Designing a minibinder against a NUDIX domain-containing protein from Balneolaceae

Target sequence: MAKKKLIDLYLYRIKNNNVEFLLFKRSSGKIYEGQWRMIGGKVKPDETRWQAALRELKEETGLKPLHFWTVPSINQFYEQSSDTIHSIPVFAAEIDASPGISLDDEHSEYRWINPDNASDFIQWPEQIRLIKLTSQLINTNRILEDWRVPLP

Starting binder sequence: DDDDEDYDFIQMAQLANYYIQRLQAGPDSDDAPADVEMLEWLLKQLEMFEIGGDEVRRLRRRILRAIRRYRRR

Here is the predicted structure of the unmutated complex.
């Protein structure tokens, strides 16, 4: 039985009063080759979930966020194959409108998308729901102070 | 490395749950052929995992069973 701590991280920018999300295309020869993905990963033994999200952001893109917060929803499901309830916290990070992105070898391209077009790129319905929820919170200015994670 | 594969496997399991259940709930739906195509794509992705074990084999079996049941109806 595998007990794994995971995180999801959604990167966004605000440009010309529009919220856009950053997706990454999986490189040739990798699992999910050619698929557009958000950032995610496993938490290491000596870090918190929010520390893992910041580490993954830096490792995969070289970026530092302007704002960083916990989305008030959890990517959760029961996995029959391992008899596990996965509860994956979701973080959001605001990125500069014109960032210098340095991709690692896991991803070959990046793309900013309108959240209304998420289903054109993303295969995971729960990620589509969470992108739309995140976009709604940003657009309605309803991000609570308690959700904000202090940046180091 | 193993950490990257763990995350990818769990995403695959989540997607498999969704498409298996959608196919079973609506086998006569216009979506059903596309759901089968997605499940077949997942089988191909599952072959790429270096991490092995019972959970990988069980997920593969679940996907195959769902496709076979659909095709025999």
């Amino acid at each position: 039985m595998a007990k794994k701590k995971l995180i999801d991280l959604y990167l966004y920018r605000i440009k010309n009063n529009n919220v856009e999300f950053l997706l990454f295309k999986r490189s040739s020869g990798k699992i999910y080759e050619g698929q557009w993905r958000m950032i995610g990963g496993k938490v290491k033994p000596d870090e918190t979930r929010w520390q893992a999200a910041l580490r993954e952001l830096k490792e995969e893109t070289g970026l530092k966020p302007l704002h960083f917060w916990t989305v008030p929803s959890i990517n959760q499901f029961y996995e029959q194959s391992s008899d596990t309830i996965h509860s994956i916290p979701v973080f959001a990070a605001e990125i500069d409108a014109s960032p210098g992105i340095s991709l690692d070898d896991e991803h070959s391209e990046y793309r900013w998308i309108n959240p209304d077009n998420a289903s054109d790129f993303i295969q995971w319905p729960e990620q589509i729901r969470l992108i739309k929820l995140t976009s709604q919170l940003i657009n309605t200015n309803r991000i609570l102070e308690d959700w904000r994670v202090p940046l180091p | 490395d193993d950490d990257d594969e763990d995350y990818d496997f769990i995403q695959m399991a989540q997607l498999a749950n969704y498409y298996i259940q959608r196919l079973q709930a609506g086998p006569d739906s216009d979506d059903a052929p596309a759901d089968v195509e997605m499940l077949e794509w997942l089988l191909k992705q599952l072959e790429m995992f270096e991490i092995g074990g019972d959970e990988v084999r069980r997920l593969r079996r679940r996907i195959l069973r769902a496709i076979r049941r659909y095709r025999r109806r």

All structures and binding outcomes described here are computed rather than measured.

1. What do E5->I and I10->L, in the binder's first helix, do to predicted affinity? They reduce it, so the starting design remains the running best. E5 rests against target I31, which I5 only grazes. L10 keeps isoleucine's contacts with target L6, F77 and H86 but trades target K4 for I88. Either the looser contact at position 5 or the altered branching at position 10 could be responsible.

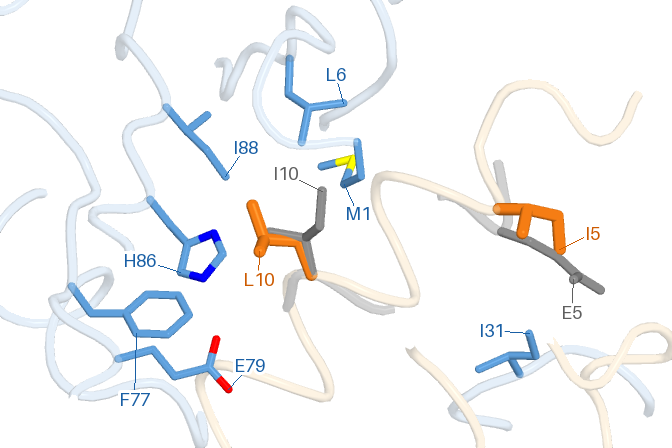
I10->L and E5->I, with old side chains gray, new ones orange and target residues, including L6, I31, F77 and I88, blue. Dashes in these pictures mark polar contacts in a single prediction; the text goes by what most predictions agree on, which may be fewer bonds.

2. Do D4->N, E5->Q and A34->G bring about stronger predicted binding than the running best? No; it is about the same, and the swaps are dropped. N4 removes a negative charge near target E106 but hardly engages that residue. Q5 lies against target I31 as glutamate did, and position 34, in the second helix, has no lasting target contact either way. Neither acidic charge appears essential.

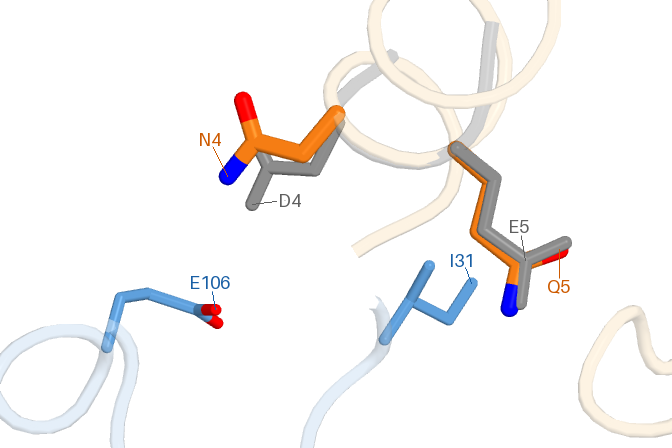
D4->N and E5->Q beside target I31 and E106.

3. How does the variant with D4->Y and L59->S compare with the running best in predicted affinity? It falls far short and cannot be placed reliably on the target. D4 sits near target E106, while L59, in the third helix, only brushes target S81. Tyrosine may be too bulky for its site, or serine may weaken the binder's hydrophobic packing, but there are no dependable new contacts to settle the matter.

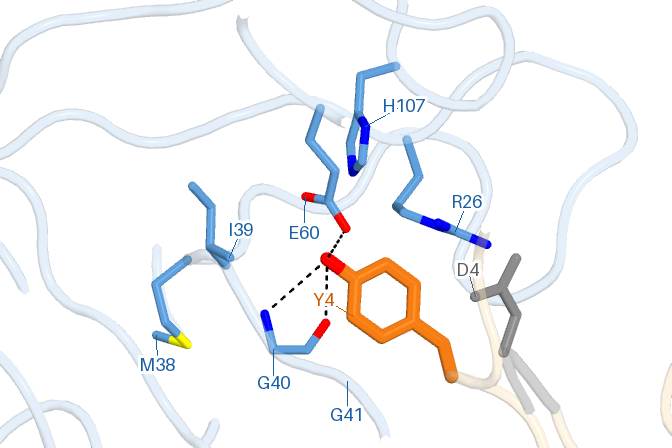
D4->Y among target residues including R26, G40, E60 and H107.

4. How would you summarise the effect of Q14->M, L15->K and L59->F? Predicted binding is reduced. M14 touches target F77 and W124 but loses glutamine's hydrogen bond to target N75. L15 lies against target Q123 and W124, whereas the charged K15 scarcely reaches W124. F59 gains contact with target E79, but binder Q11 loses its hold on target R37 and W124. Disruption along the first helix plausibly outweighs the gains.

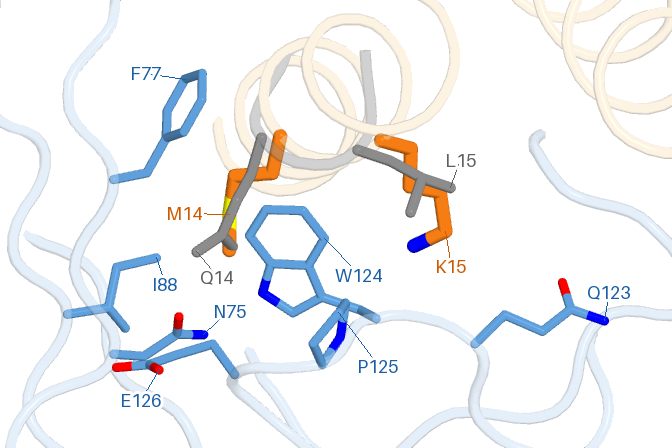
Q14->M and L15->K near target N75, F77, Q123 and W124.

5. What do Q11->T and N17->Q do to predicted affinity? They raise it, and this variant becomes the running best. T11 exchanges a hydrogen bond to target R37 for one to target Y32, retaining the packing and backbone hydrogen bond with target W124. Q17 bonds to the backbone of target Y78, as asparagine did. Binder A13, R58 and R62 lose contacts with target E79, S81 and Q80, respectively. Compact, polar threonine may fit better between the aromatic residues, though neither swap is tested alone.

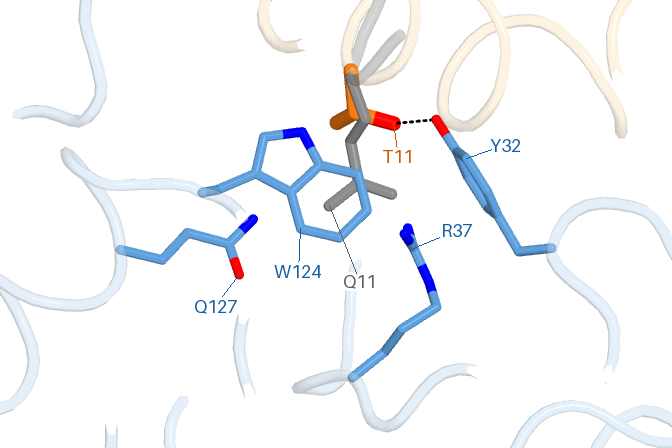
Q11->T with target Y32, R37, W124 and Q127.

6. Do D6->E, Y7->H and M12->E strengthen predicted binding? No, it weakens sharply, and no trustworthy bound arrangement emerges. In the running best, D6 forms salt bridges with target K4 and K42. Y7 nestles against target L6, G40 and G41 and hydrogen-bonds to target D8, while M12 lies against target Y32. Histidine probably cannot match tyrosine's reach, and glutamate is a poor partner for an aromatic face, but the individual costs are unknown.

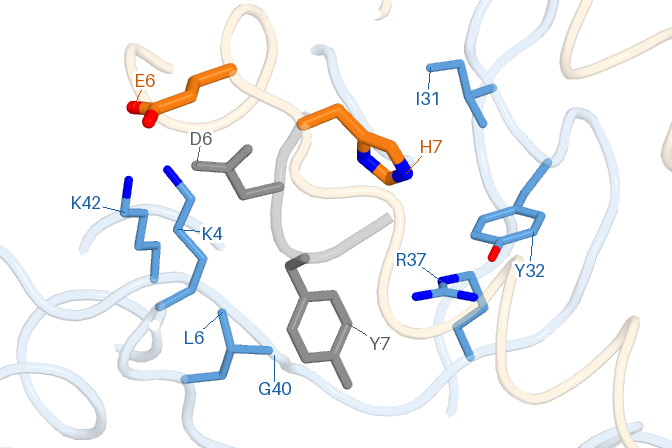
Y7->H and D6->E laid onto the earlier design's pose, near target K4, L6, G40 and K42.

7. How does the variant with D3->L, D6->L and Y7->Q compare with the running best? Its predicted affinity is far lower. L3 still touches target K42 and L6 still touches target K4, but neither leucine can make the aspartates' salt bridges. Q7 reaches target L6 and G40 yet loses target G41 and the hydrogen bond to target D8. Losing charge pairing and the aromatic ring together is a likely explanation.

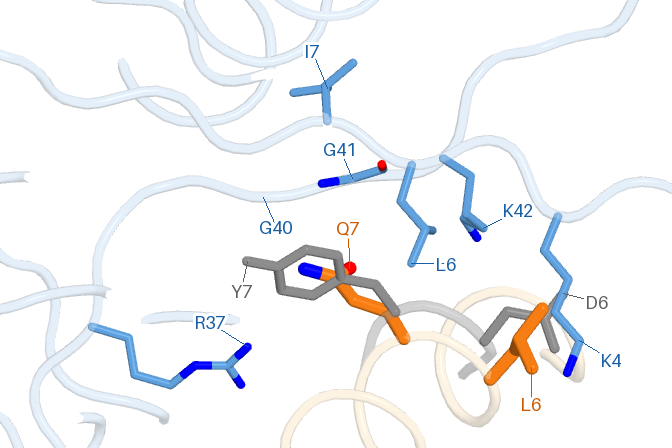
Y7->Q and D6->L near target K4, L6, G40, G41 and K42.

8. What, in brief, is the consequence of D4->N, A13->L and W41->F? Predicted binding is enhanced, and all three swaps join the running best. N4 hydrogen-bonds to target E106, where D4 had no stable contact. L13 settles against target F77 and E79, which alanine hardly reached. F41, in the second helix, keeps tryptophan's contacts with target Y32 and Q35. A neutral donor beside an acid and fuller packing may both help, although D4->N brought no net gain with its partners in trial 2.

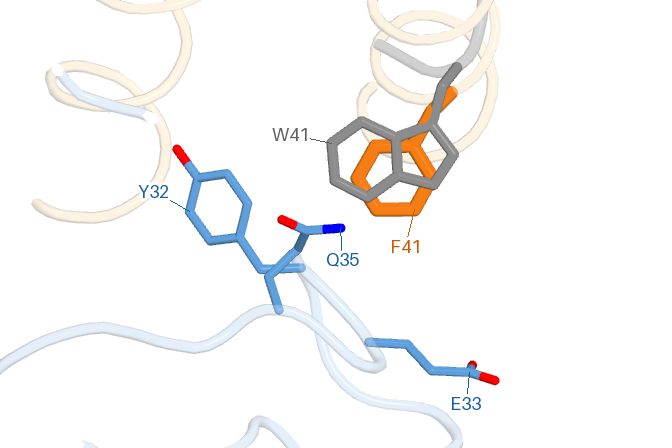
W41->F beside target Y32, E33 and Q35.

9. What do D30->P, E37->R and M48->K do to predicted affinity? They reduce it greatly. M48, in the second helix, rests on target K30 and I31; K48 keeps I31 and forms a salt bridge with target E33. Positions 30 and 37 make no lasting target contact before or after. Elsewhere, binder Q14, Y19 and F41 lose contacts with target W124, Q123 and Y32, respectively. The loop proline or the charge reversal might shift the helices, but this is only an inference.

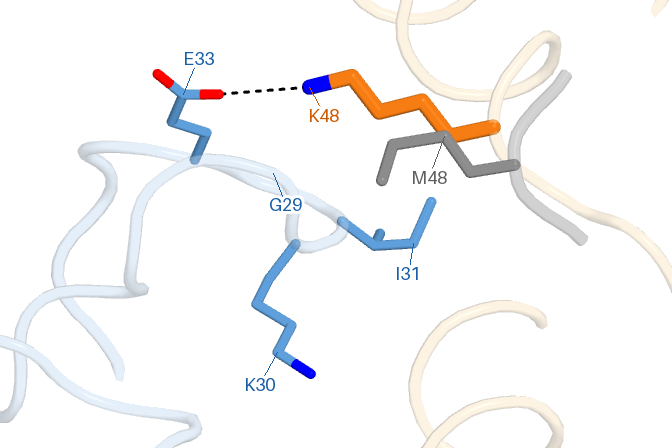
M48->K with target G29, K30, I31 and E33.

10. Do M38->Q and E55->Y bring about stronger predicted binding? No, it weakens. M38, in the second helix, leans on target Q123, which the more polar Q38 merely skims. In the third helix, Y55 turns a glancing contact with target M1 into packing and a hydrogen bond to its backbone. Methionine's packing may be worth more than this new attachment at the end of the target chain.

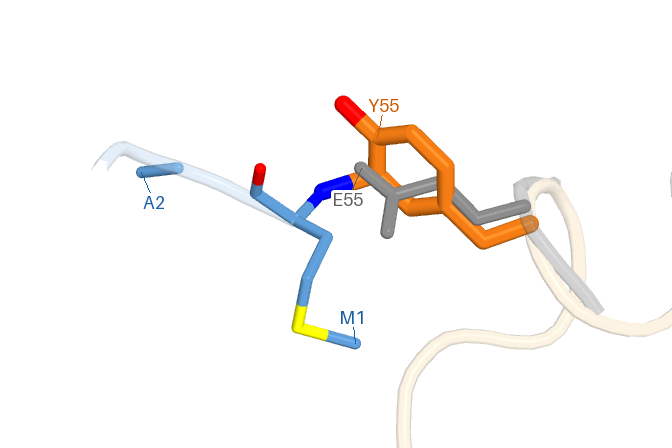
E55->Y beside target M1 and A2.

11. How does the variant with A34->G and M48->K compare with the running best? It matches it closely in predicted affinity and is not kept. G34, like alanine, has no stable target contact. K48 lies along target G29 and I31, bonds to the backbone of target K30 and pairs with target E33. Lysine's long chain seems an adequate substitute for methionine, which points to D30->P or E37->R as the likelier problem in trial 9.

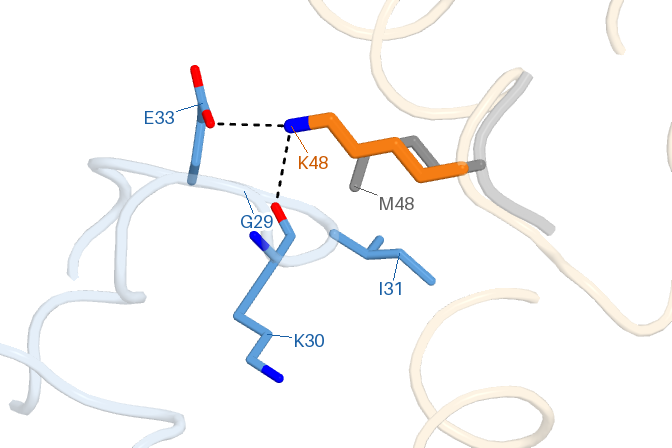
M48->K alongside target G29, K30, I31 and E33.

12. How would you summarise the effect of N4->Y, L13->F and E55->K? Predicted binding is greatly reduced. Y4 gives up the hydrogen bond to target E106 and leans on target I31 instead. F13 touches target F77 and E79 just as leucine does. Where E55 brushed target M1, K55 brings a positive charge near target K4. Repulsion may contribute, and tyrosine at position 4 is suspect because trial 3 also contains it.

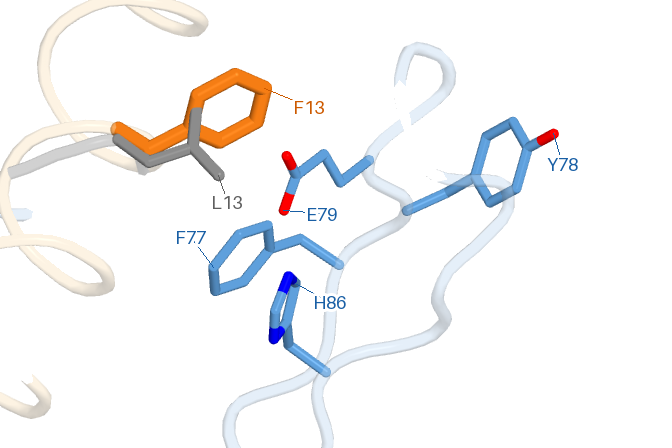
L13->F with target F77, Y78, E79 and H86.

13. What do T11->E and E37->R do to predicted affinity? They reduce it. E11 stays against target W124 and gains a salt bridge with target R37 and a hydrogen bond to target Q127. However, it loses the hydrogen bond to target Y32 and approaches the negatively charged target D8, which may cancel those gains. Binder position 37 still has no lasting target contact, though an indirect cost is possible, as in trial 9.

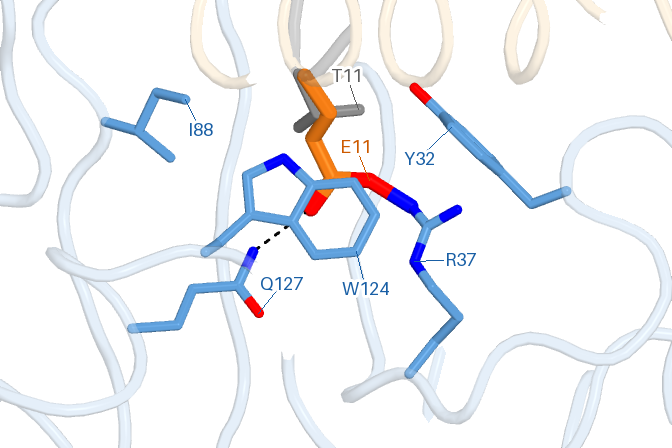
T11->E near target Y32, R37, W124 and Q127.

14. Do T11->I and L13->H strengthen predicted binding? No, it weakens. I11 keeps the interactions with target W124 and touches target Y32, but it has no hydroxyl to hydrogen-bond with that tyrosine. H13 meets target F77 and E79 as leucine does, with a more polar surface. Together with trials 5 and 13, this suggests that threonine's bond to Y32 is useful, although histidine may share the blame.

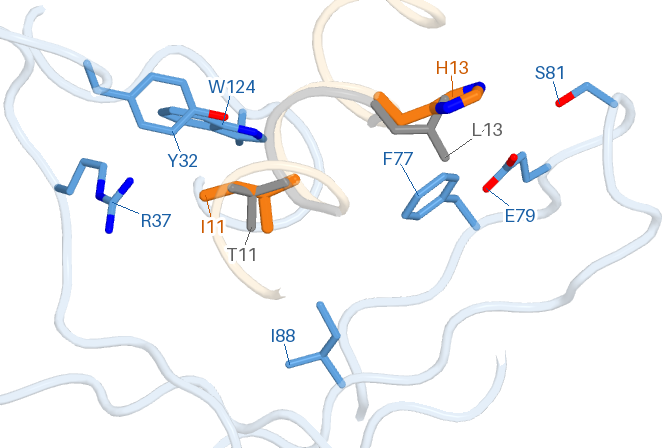
T11->I and L13->H near target Y32, F77, E79 and W124.

15. How does the variant with D8->T, I10->T and Q14->S compare with the running best? It falls far short in predicted affinity, and its placement on the target is uncertain. Binder D8 had salt bridges with target R26 and R37, I10 covered target L6, F77 and H86, and Q14 bonded to target N75 while touching F77 and W124. Small polar replacements probably cannot maintain all of this, but which loss matters most is unresolved.

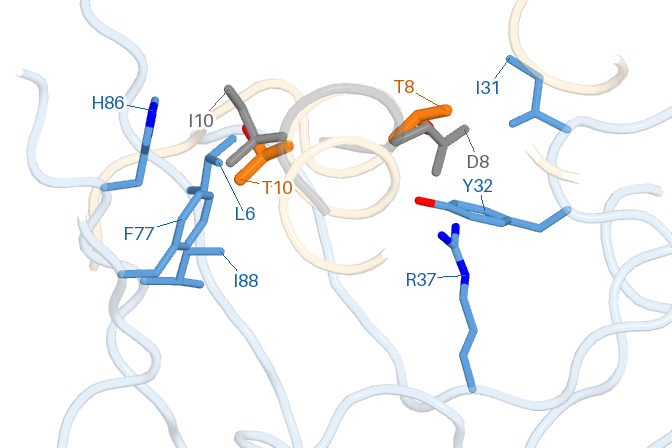
D8->T and I10->T laid onto the earlier design's pose, near target L6, Y32, R37, F77 and H86.

16. What, in brief, is the consequence of D6->I and Y18->I? Predicted binding is reduced. I6 remains against target K4 and K42 but loses the salt bridge with K42. I18 still touches target P125, though without the flat ring that often suits a proline. Either change could carry the cost, since keeping the same neighbours does not preserve the same chemistry.

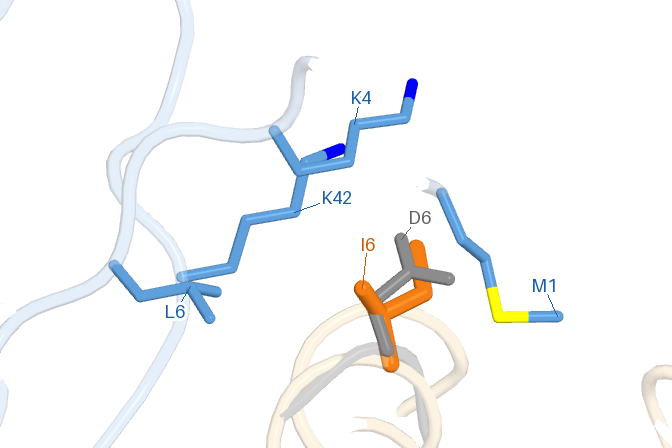
D6->I with target M1, K4, L6 and K42.

17. What do M12->I and M38->T do to predicted affinity? They reduce it sharply, leaving no dependable model of the complex. M12 had packing and a backbone hydrogen bond with target Y32, and M38 rested against target Q123. Both replacements are shorter and branch close to the backbone, so they may lack methionine's reach and sit less comfortably in a helix. Their effects cannot be separated.

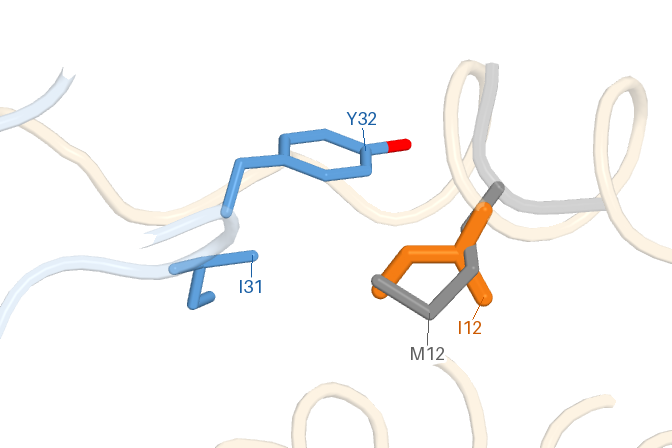
M12->I laid onto the earlier design's pose, beside target I31 and Y32.

18. Do D1->N and D8->L bring about stronger predicted binding? No; it is about the same, and the running best stands. Position 1 only grazes target E106 either way. L8 loses the salt bridges with target R26 and R37 but keeps the packing against target I31 and Y32 and the backbone hydrogen bond to Y32. Hydrophobic contact may compensate for the charge, which suggests that losing those salt bridges does not by itself explain trial 15.

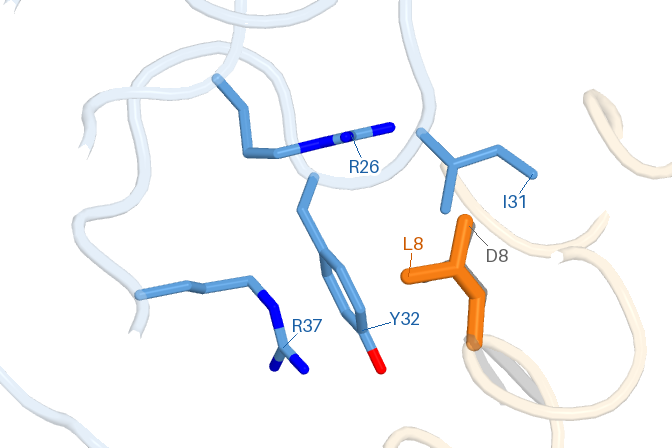
D8->L with target R26, I31, Y32 and R37.

The best design overall comes from trial 8. It carries Q11->T and N17->Q together with D4->N, A13->L and W41->F, has a confidently modelled interface, and is predicted to bind far better than the start.

Final binder sequence: DDDNEDYDFITMLQLAQYYIQRLQAGPDSDDAPADVEMLEFLLKQLEMFEIGGDEVRRLRRRILRAIRRYRRR

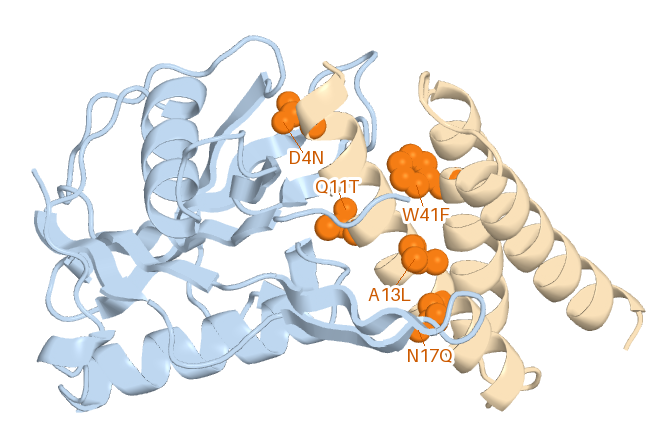
The whole final complex, with the target pale blue, the binder pale orange and side chains that differ from the start as orange spheres.

What does this target want from a binder? The predictions favor an interface carried mainly by the first helix, although every trial combines swaps, so preferences at single positions are inferences. Among polar residues, they favor a neutral amide at position 4 for target E106, aspartate at 6 for target K42, threonine at 11 between target Y32 and W124, and glutamines at 14 and 17 for target N75 and the Y78 backbone.

For packing, they favor tyrosine at 7 reaching target D8, isoleucine at 10 and leucine at 13 around target F77, leucine at 15 against target W124, and tyrosine at 18 against target P125. Binder M12 and F41 meet target Y32, while binder M38 meets target Q123. There appears to be room for aspartate or leucine at 8, and for methionine or lysine at 48.

The predictions disfavor designs with tyrosine at 4, a hydrophobic residue at 6, a smaller side chain at 7, charges at 11, 12 or 15, or replacements for the methionines at 12 and 38. They also suggest caution with proline at 30 and arginine at 37, even though neither steadily touches the target.